Substitutions in an antibody Fv against a DUF3489 domain-containing protein

The target was a DUF3489 domain-containing protein from an uncultured Roseobacter species.

Target sequence: MTITHSSNQRTGVSGRARARPTRQAELRKLLARKSGASIAQIQKTFGWQPHTVRAAISAQRKSGSVIVRSKTDKGSMYRIVEESGSQ

Starting Fv, numbered sequentially along each chain: VH: DVQLVESGGGLVQPGGSRKLSCAASGFTFSSYNMHWVRQAPEMGLEWVAYIRDDGSTKYYGDTVKGRFTISRDNPKNTLFLQMTSLRSEDTAMYYCARFNHSIGAKHFAIDYWGQGTSVTVSS VL: NIMLTQSPSSLAVSAGERVTMSCKSTQSLDVEGQNRSLLAWYQQKPGQSPKLLIYWASTRASGVPDRFTGSGSGTDFTLTINSVQPEDLAVYYCHQFVSLHTFGGGTKLEIK

Predicted complex (target, then binder):
Amino acid sequence: MTITHSSNQRTGVSGRARARPTRQAELRKLLARKSGASIAQIQKTFGWQPHTVRAAISAQRKSGSVIVRSKTDKGSMYRIVEESGSQ
Amino acid sequence: DVQLVESGGGLVQPGGSRKLSCAASGFTFSSYNMHWVRQAPEMGLEWVAYIRDDGSTKYYGDTVKGRFTISRDNPKNTLFLQMTSLRSEDTAMYYCARFNHSIGAKHFAIDYWGQGTSVTVSS
Amino acid sequence: NIMLTQSPSSLAVSAGERVTMSCKSTQSLDVEGQNRSLLAWYQQKPGQSPKLLIYWASTRASGVPDRFTGSGSGTDFTLTINSVQPEDLAVYYCHQFVSLHTFGGGTKLEIK
């Protein structure tokens, strides 16, 4: 089974003359907050659909992050526990 | 070998201030999240504070929030706890603690503790 | 805030006996989609600093004898010592880090 999705967006909005954080690095920063982030907050921040948000969270887990989910009456909050700087 | 050596404790009057230090050696200090945990005489462990490996994020226990400040000097391999407005209930042994999340480590928890430094707040 | 309640607060047993102690959480400590919980156990012998025993609720830390067994999930966790040895005299603490950090009140184990 081969993965067939065409993903060629790896850059932010600003120019290439400066180092800029990847979308995964920006997401990691958002998830590392004390309260974490909801799917809706991540959607709003990055302009993503819900399935893209969930895939990005899954990618954070695959890179070694420990992510907990808290169920609330307004949806799930996701947060990185003890963020590792080496992963 | 991993070592964490706390210093700066002692006797202090209520309302006073004290800065604790923890000298780290035997590991890459700047790659580890660090904690302070305290233990009052004949009592259990109480988490005090957390600081991320790069110093950018800090959290505090409710009993010390607003009075204590955790910080680190990564080039000097040193963790600090600045304590102000000290109260008798702050009397405790203060431990420096390393949270292990390095690549290849299996101990996702606090894996090393210092010997502690004692702070006594009394008139 | 997540609270941890340990029981019993103390107990005394003879060497060779099996000991079971409990840690109960006010909220689940499980990690979604994984068979793992963010609970650790520490051993503190008299006059010493705490030492890591168990992490992920059931995984022994390096150098910890296999008589120590961690088990449980959700809100209920157990530390078992199958054949207690004299050197196991200590206070045992559970620790959660799902939301900030909380330690249980400890279980003091004495050996007759």
């Amino acid at each position: 089974m081969t993965i067939t999705h065409s993903s060629n967006q790896r850059t932010g909005v600003s120019g290439r003359a400066r180092a800029r954080p990847t979308r995964q690095a920006e997401l990691r920063k958002l998830l590392a907050r004390k309260s974490g982030a909801s799917i809706a907050q991540i959607q709003k921040t990055f302009g993503w659909q819900p399935h893209t948000v969930r895939a990005a969270i899954s990618a954070q887990r695959k890179s070694g992050s420990v992510i907990v989910r808290s169920k609330t009456d307004k949806g799930s909050m996701y947060r990185i526990v003890e963020e590792s700087g080496s992963q | 070998d991993v070592q964490l050596v706390e210093s700066g404790g002692g006797l202090v009057q209520p309302g006073g201030s004290r800065k604790l230090s923890c000298a780290a050696s035997g590991f890459t200090f700047s790659s580890y999240n660090m904690h302070w945990v305290r233990q009052a005489p004949e009592m259990g462990l109480e988490w005090v504070a957390y600081i991320r490996d790069d110093g950018s994020t800090k959290y505090y226990g409710d009993t010390v929030k607003g009075r204590f400040t955790i910080s680190r000097d990564n080039p000097k391999n040193t963790l600090f706890l600045q304590m102000t407005s000290l109260r008798s209930e702050d009397t405790a042994m203060y431990y420096c603690a390393r949270f292990n999340h390095s690549i290849g480590a299996k101990h996702f928890a606090i894996d090393y503790w210092g010997q502690g430094t004692s702070v006594t707040v009394s008139s | 805030n997540i609270m941890l309640t340990q029981s019993p607060s103390s107990l005394a047993v003879s060497a060779g006996e099996r000991v079971t102690m409990s840690c109960k959480s006010t909220q689940s400590l499980d990690v979604e989609g994984q068979n793992r919980s963010l609970l650790a156990w520490y051993q503190q012998k008299p006059g010493q600093s705490p030492k890591l025993l168990i992490y992920w609720a059931s995984t022994r830390a390096s150098g910890v004898p296999d008589r120590f067994t961690g088990s449980g999930s959700g809100t209920d966790f157990t530390l078992t010592i199958n054949s207690v040895q004299p050197e196991d005299l200590a206070v045992y603490y559970c620790h959660q880090f799902v939301s900030l950090h909380t330690f249980g009140g400890g279980t003091k184990l004495e050996i007759k």

Nothing was tested at the bench; all structures and effects on binding are a model's predictions.

The first variant carried heavy-chain Y59I in CDR-H2, where Tyr59 lay against target Lys34 and hydrogen-bonded to the backbone of Ala32 and Lys34. The predicted effect on binding was about nil, so the starting Fv remained the working design. Isoleucine still touched Lys34, although the hydrogen bonds and a contact from light-chain Leu100 disappeared. Those bonds apparently added little.

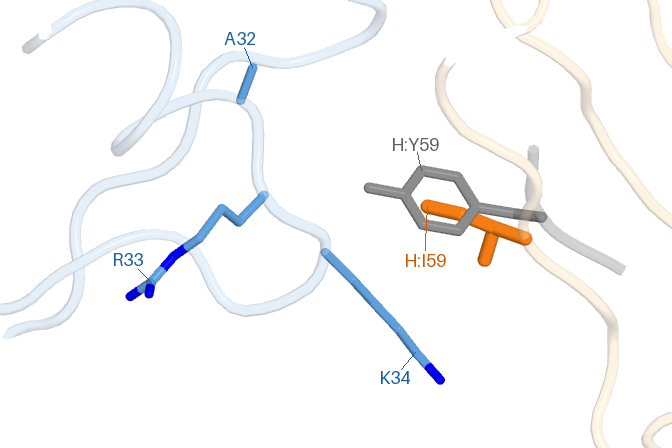
Heavy-chain Y59I beside target Ala32, Arg33 and Lys34, with the old side chain gray, the new one orange and the target's residues blue. Throughout, dashed lines are the polar contacts of just the one model drawn; some don't hold up in repeat predictions, and the text doesn't count them.

Heavy-chain D53N changed a CDR-H2 aspartate that hydrogen-bonded to the backbone of target Gly85. Given this substitution, the model expected improved binding, and the variant became the working design. Asn53 kept the bond and settled against target Ser84, as did heavy-chain Arg52, while heavy-chain Tyr50 bonded to the Glu83 backbone and Ile103 reached Gln87. A neutral amide probably sat more comfortably than a carboxylate near the target's acidic Glu82 and Glu83.

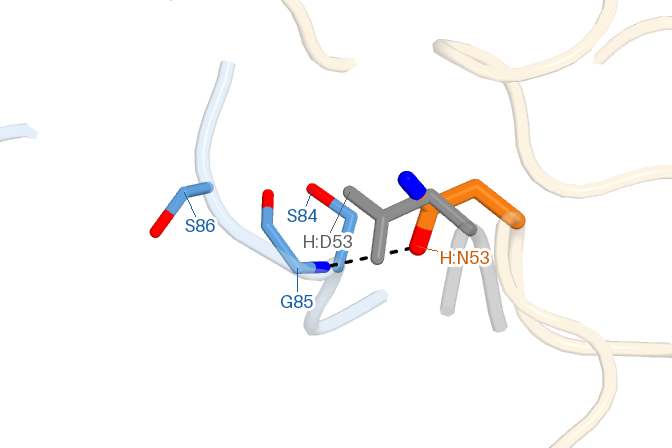
Heavy-chain D53N with target Ser84, Gly85 and Ser86.

Light-chain F97I replaced a CDR-L3 ring that only grazed target Arg79 and Val81. The modelled verdict was destabilizing for binding, and the variant was dropped. Ile97 still brushed Val81, but heavy-chain Arg52 lost its salt bridge to target Glu83, and heavy-chain Asn33 and Tyr50 lost bonds to the target backbone. New contacts, including a salt bridge from heavy-chain Asp62 to target Lys34, did not compensate. Position 97 may have acted indirectly, by supporting neighboring loops.

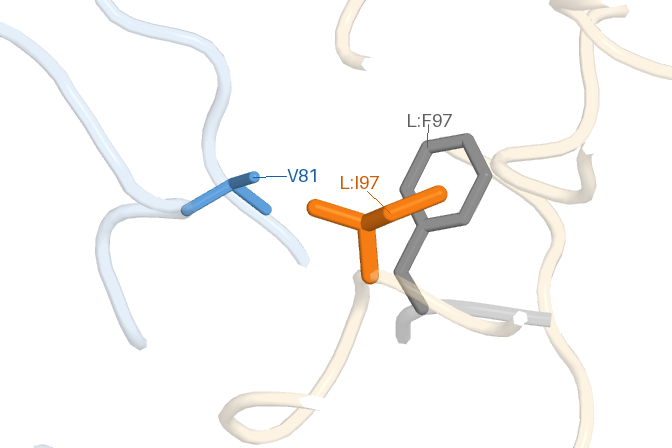
Light-chain F97I with target Val81.

The next variant combined heavy-chain H101I and F108M, both in CDR-H3, with light-chain V98R. His101 had hydrogen-bonded to target Ser84, Phe108 had covered Val66 and Val81, and Val98 had touched Val68 while its backbone bonded to Arg79. The result was a looser predicted binder than the working design and was set aside. It docked differently, with Ile101 on target Val66, Met108 on Val66 and Val68, and Arg98 bonded to the Lys34 backbone. Arg98 also lay against target Arg79, a possible source of repulsion, though no substitution was isolated.

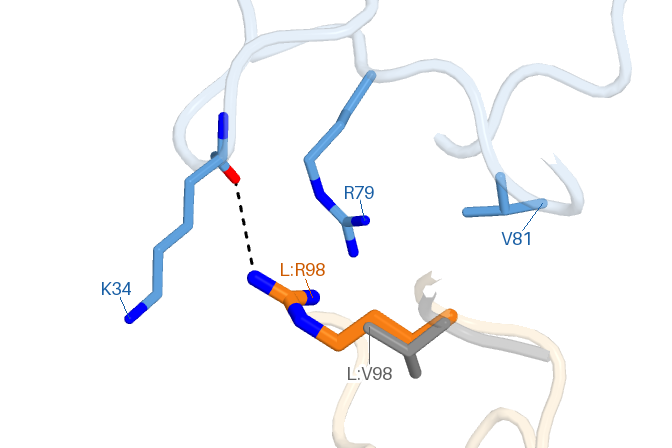
Light-chain V98R with target Lys34, Arg79 and Val81, the old binder laid onto the new pose.

Heavy-chain Y50R and I103V came with light-chain F97V. Tyr50 had rested on target Glu82 and bonded to the Glu83 backbone, Ile103 had touched Gln87, and Phe97 had skimmed Arg79 and Val81. The predicted binding outlook was negative, and the working design stood. Arg50 formed a salt bridge with target Glu82, but heavy-chain Arg52 lost its bridge to Glu83, Val103 made no lasting contact, and Val97 only brushed Val81. The new charge pair may not have repaid the disruption, some of which resembled that seen with F97I.

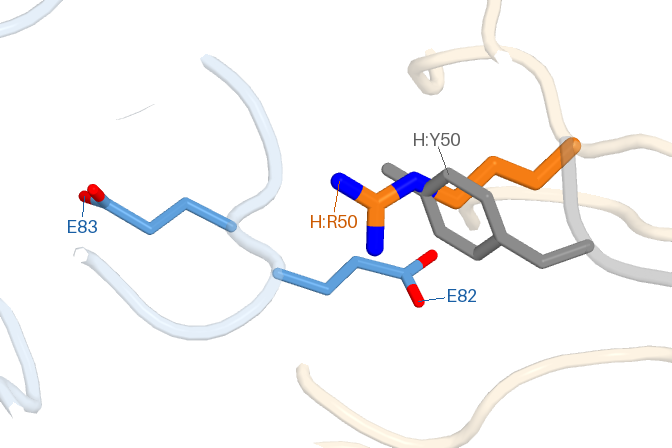
Heavy-chain Y50R with target Glu82 and Glu83.

Heavy-chain Y59H and F108V were joined by light-chain F97Y, altering the rings that met target Lys34, covered Val66 and Val81, and grazed Arg79 and Val81, respectively. Carrying these, the Fv formed a far weaker predicted interaction and was discarded. The model could not place it reliably, so no new contacts could be read. Shrinking Phe108 over a hydrophobic patch was one plausible cause.

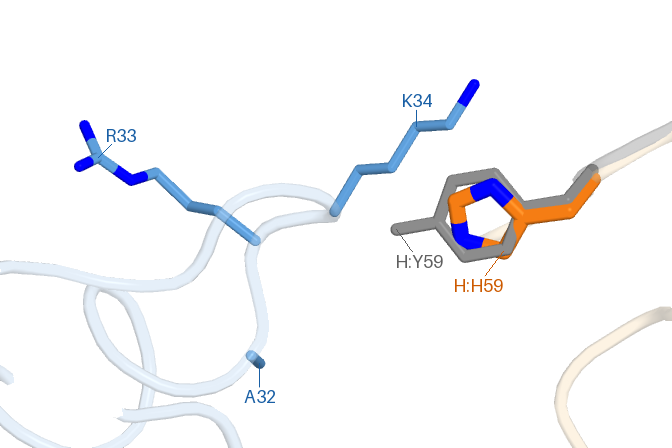
Heavy-chain Y59H with target Ala32, Arg33 and Lys34, the variant laid onto the earlier design's pose.

Heavy-chain H101R was paired with light-chain V98H and S99G. His101 had bonded to target Ser84, Val98 had met Val68 and Arg79, and Ser99 had lain at the fringe of Arg79. The predicted effect was favorable, and this became the working design. Arg101 kept the Ser84 bond and reached target Glu82, bonding to its backbone, despite approaching the like-charged Arg28. His98 and Gly99 preserved their predecessors' contacts, while heavy-chain Ile103 left target Gln87. Arginine's reach may have helped, but the credit could not be divided.

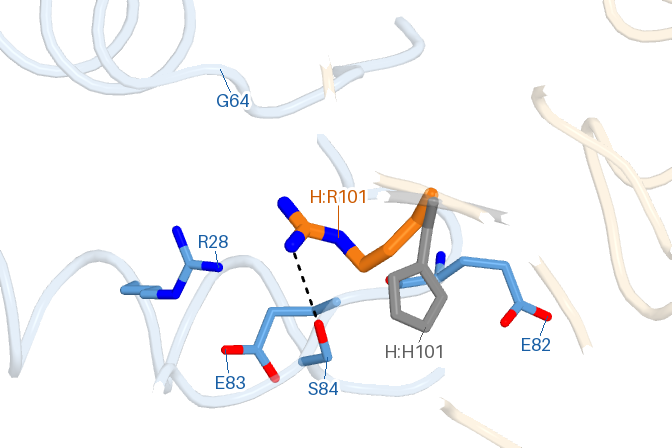
Heavy-chain H101R with target Arg28, Gly64, Glu82, Glu83 and Ser84.

Heavy-chain R101N then removed the arginine that lay on target Glu82 and Ser84, near Arg28. The model expected essentially unaltered binding, and Arg101 stayed. Asn101 retained only the bond to Ser84. Relief of repulsion may have offset the lost contacts, or the preceding gain may have owed more to the light chain.

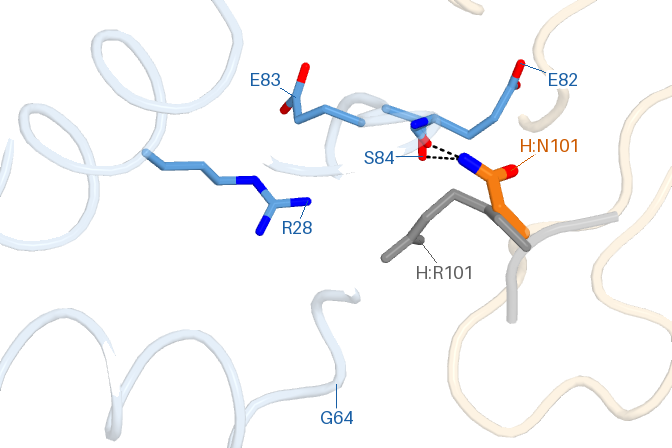
Heavy-chain R101N with target Arg28, Gly64, Glu82, Glu83 and Ser84.

Light-chain H98W and L100Q both fell in CDR-L3, where His98 touched target Val68 and bonded through its backbone to Arg79, and Leu100 leaned on Lys34. The pair was predicted to stabilize binding and entered the working design. Trp98 kept the backbone bond and spread across Val68, Arg69 and Ser70 of a target strand, while light-chain Glu32 stopped packing against Arg69. Gln100 hardly reached Lys34. The broad indole surface was the likelier source of the gain, although neither substitution was tried alone.

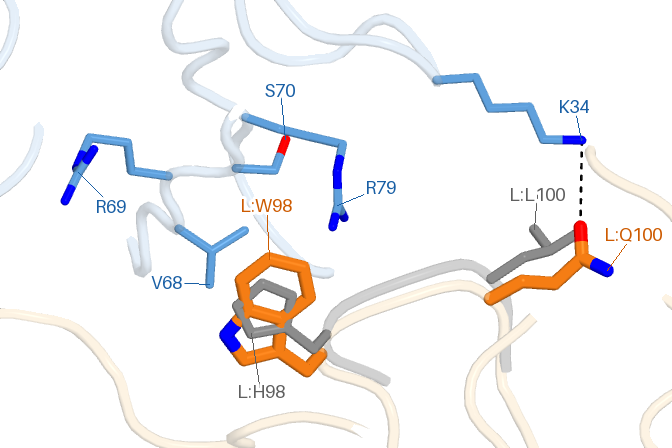
Light-chain H98W and L100Q with target Lys34, Val68, Arg69, Ser70 and Arg79.

Heavy-chain Y59P and F108W replaced the tyrosine at target Ala32 and Lys34 and the phenylalanine on Val66, Val81 and Glu82. This variant was a far looser predicted binder and was not kept. Pro59 made no stable contact, Trp108 held the valines but left Glu82, and heavy-chain Asn33 and Tyr50 lost bonds to the target backbone. Proline may have distorted CDR-H2, or tryptophan may have crowded the interface.

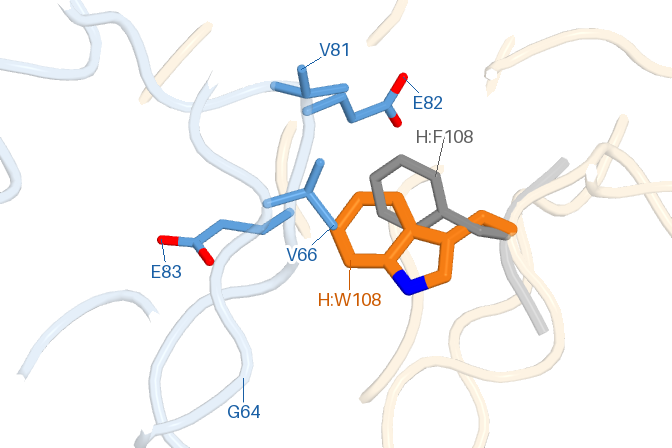
Heavy-chain F108W with target Gly64, Val66, Val81, Glu82 and Glu83.

Heavy-chain Y59F and R101K came with light-chain F97L. Tyr59 had bonded to target Ala32 and Lys34, Arg101 by now only sat near Arg28, and Phe97 had brushed Val81. The modelled outlook was roughly neutral, leaving the working design unchanged. Phe59 lay on Lys34 without hydrogen bonds, Lys101 bonded to Ser84 and the Glu82 backbone, and Leu97 still brushed Val81, which light-chain Leu38 no longer packed against. Tyr59's hydroxyl again seemed dispensable, and unbranched at its beta carbon, leucine may have suited position 97 better than isoleucine.

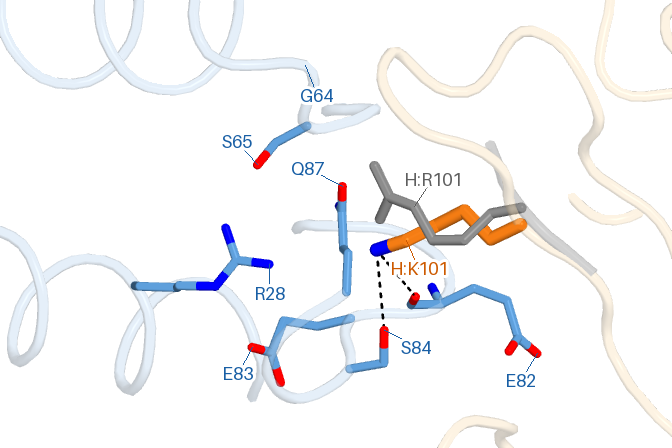
Heavy-chain R101K with target Arg28, Gly64, Ser65, Glu82, Glu83, Ser84 and Gln87.

Heavy-chain N33T, R52N and R101E were made together. Asn33 in CDR-H1 had hydrogen-bonded to target Glu82 and Glu83, Arg52 had formed a salt bridge with Glu83, and Arg101 had been near Arg28. The computed interaction was far weaker than that of the working design, which was retained. No trustworthy binding mode emerged. Removing positive charge and adding a carboxylate near the target's glutamates probably hurt, as may the loss of Asn33's amide.

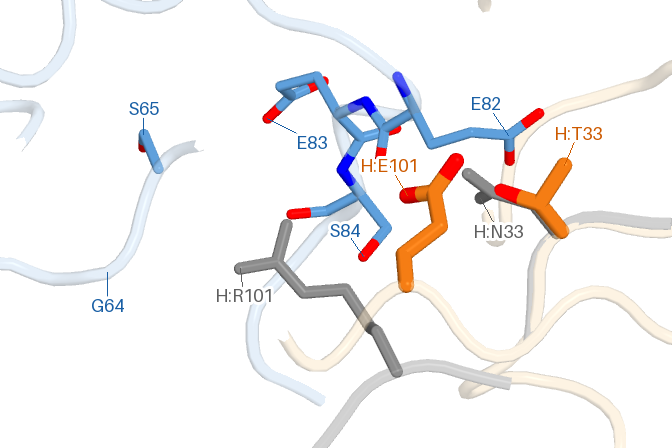
Heavy-chain R101E and N33T with target Gly64, Ser65, Glu82, Glu83 and Ser84, the variant laid onto the earlier design's pose.

Heavy-chain Y50F, R101L and F108L altered the tyrosine on target Glu82 and Glu83, the arginine near Arg28, and the ring over Val66, Val81 and Glu82. The predicted effect was unfavorable, and the variant was dropped. Phe50 stayed on Glu82 but lacked the hydroxyl to bond with the Glu83 backbone. Leu101 only skimmed that loop, and Leu108 scarcely reached Val66. Lost hydrogen bonding and thinner packing could both have contributed.

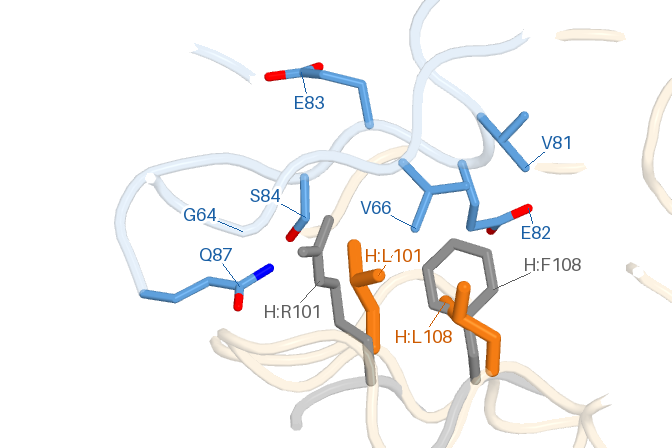
Heavy-chain R101L and F108L with target Gly64, Val66, Val81, Glu82, Glu83, Ser84 and Gln87.

Light-chain L38I changed a CDR-L1 leucine resting on target Val66 and Val81. The model expected much the same binding, and Leu38 was retained. Ile38 kept only Val81, perhaps at little cost because heavy-chain Phe108 and light-chain Trp56 also covered Val66.

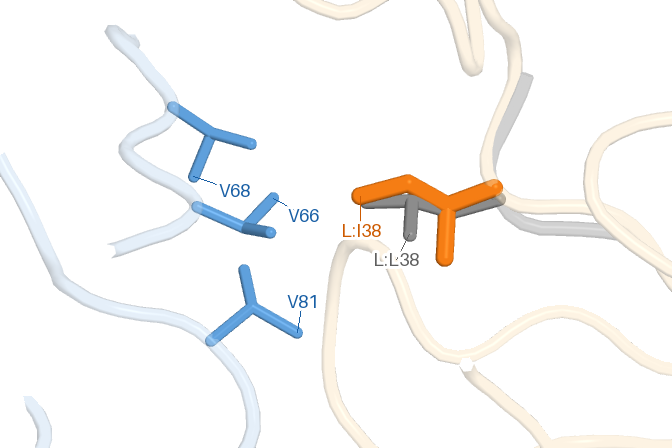
Light-chain L38I with target Val66, Val68 and Val81.

Heavy-chain F99W and F108Y were combined with light-chain L38F. Phe99 had packed against target Glu82, Phe108 against Val66, Val81 and Glu82, and Leu38 against the same valines. The computed verdict was strongly destabilizing, and the variant was discarded. Its position on the target was too uncertain to interpret. Every substitution added bulk, so overcrowding was a reasonable guess.

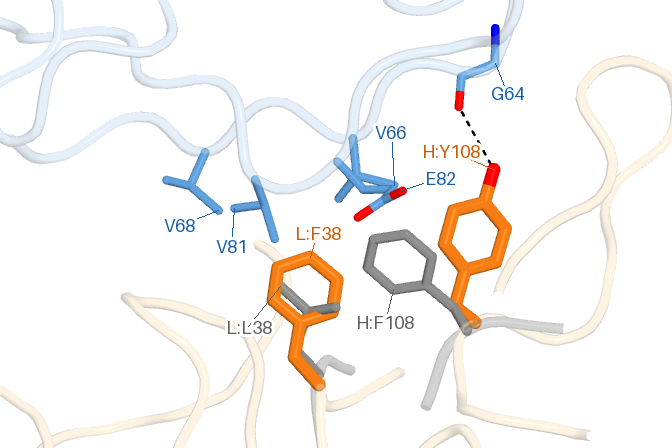
Heavy-chain F108Y and light-chain L38F with target Gly64, Val66, Val68, Val81 and Glu82.

Heavy-chain R52H and Y59L came with light-chain G99T. Arg52 had paired with target Glu83 and touched Ser84, Tyr59 had held Ala32 and Lys34, and Gly99 had grazed Arg79. The resulting Fv was predicted to bind far more loosely and was not adopted. His52 touched Glu83 without a salt bridge, Leu59 lay on Lys34 without hydrogen bonds, and Thr99 remained peripheral. Since position 59 had tolerated isoleucine and phenylalanine, losing Arg52 was the leading suspect.

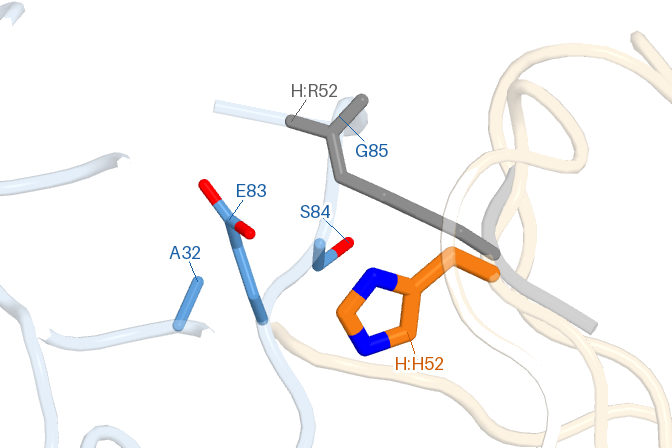
Heavy-chain R52H with target Ala32, Glu83, Ser84 and Gly85.

Light-chain W98V and Q100L restored the starting residues where Trp98 spanned target Val68, Arg69 and Ser70 and Gln100 grazed Lys34. The predicted outlook was negative, so the working design stood. Val98 kept Val68 and the backbone bond to Arg79, Leu100 returned to Lys34, and light-chain Glu32 again packed against Arg69. These recovered contacts apparently did not make up for the indole's coverage.

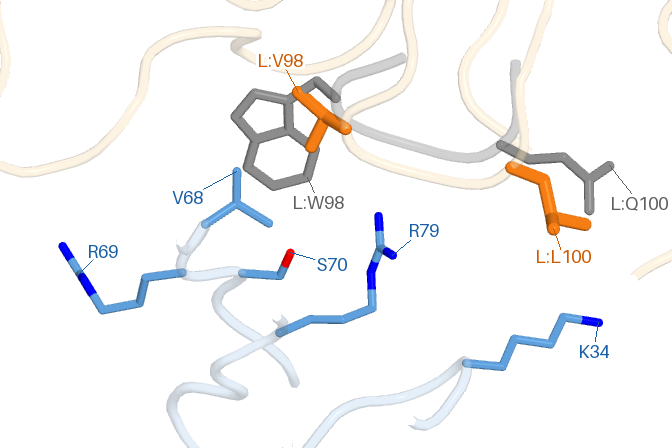
Light-chain W98V and Q100L with target Lys34, Val68, Arg69, Ser70 and Arg79.

The best design overall carried heavy-chain D53N and H101R and light-chain V98W, S99G and L100Q. It was predicted to bind far better than the starting Fv, with a confidently modelled interface.

Final sequence: VH: DVQLVESGGGLVQPGGSRKLSCAASGFTFSSYNMHWVRQAPEMGLEWVAYIRNDGSTKYYGDTVKGRFTISRDNPKNTLFLQMTSLRSEDTAMYYCARFNRSIGAKHFAIDYWGQGTSVTVSS VL: NIMLTQSPSSLAVSAGERVTMSCKSTQSLDVEGQNRSLLAWYQQKPGQSPKLLIYWASTRASGVPDRFTGSGSGTDFTLTINSVQPEDLAVYYCHQFWGQHTFGGGTKLEIK

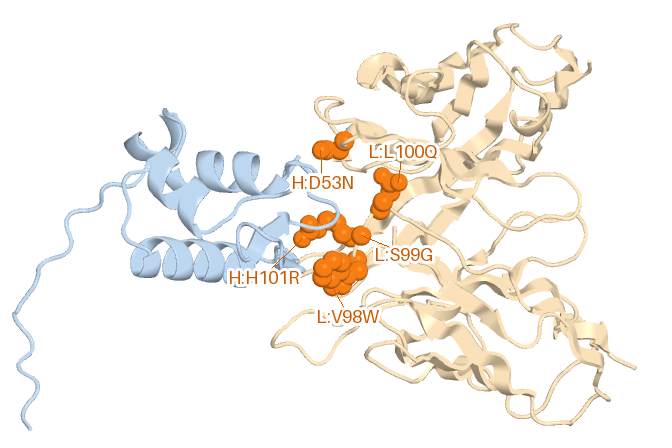
The final complex, with the target pale blue, the binder pale orange and the side chains that differ from the start as orange spheres.

Around target Glu82 through Gly85, the predictions favored hydrogen-bond donors and a well-placed positive charge. Heavy-chain Asn33 and His35 and light-chain His101 bonded to Glu82, heavy-chain Tyr50 and Phe99 packed against it, and heavy-chain Arg52 paired with Glu83. Neutral asparagine was preferred to aspartate at heavy-chain 53, while arginine, lysine and asparagine all served at heavy-chain 101.

Target Val66 and Val81 were best matched by closely fitting hydrophobic side chains: heavy-chain Phe108, light-chain Trp56, and leucine or isoleucine at light-chain 38. The strand from target Val68 to Ser70 favored a broad aromatic at light-chain 98, tested alongside Gln100, with light-chain Glu32 supplying a salt bridge to Arg69. At target Lys34, packing from heavy-chain 59 seemed to matter more than hydrogen bonding.

The predictions argued against acidic side chains near the target's glutamates, isoleucine at light-chain 97, and added bulk around the valine patch. Every variant that replaced heavy-chain Tyr50, Arg52 or Phe108 also fared worse in the model, although each carried other substitutions too.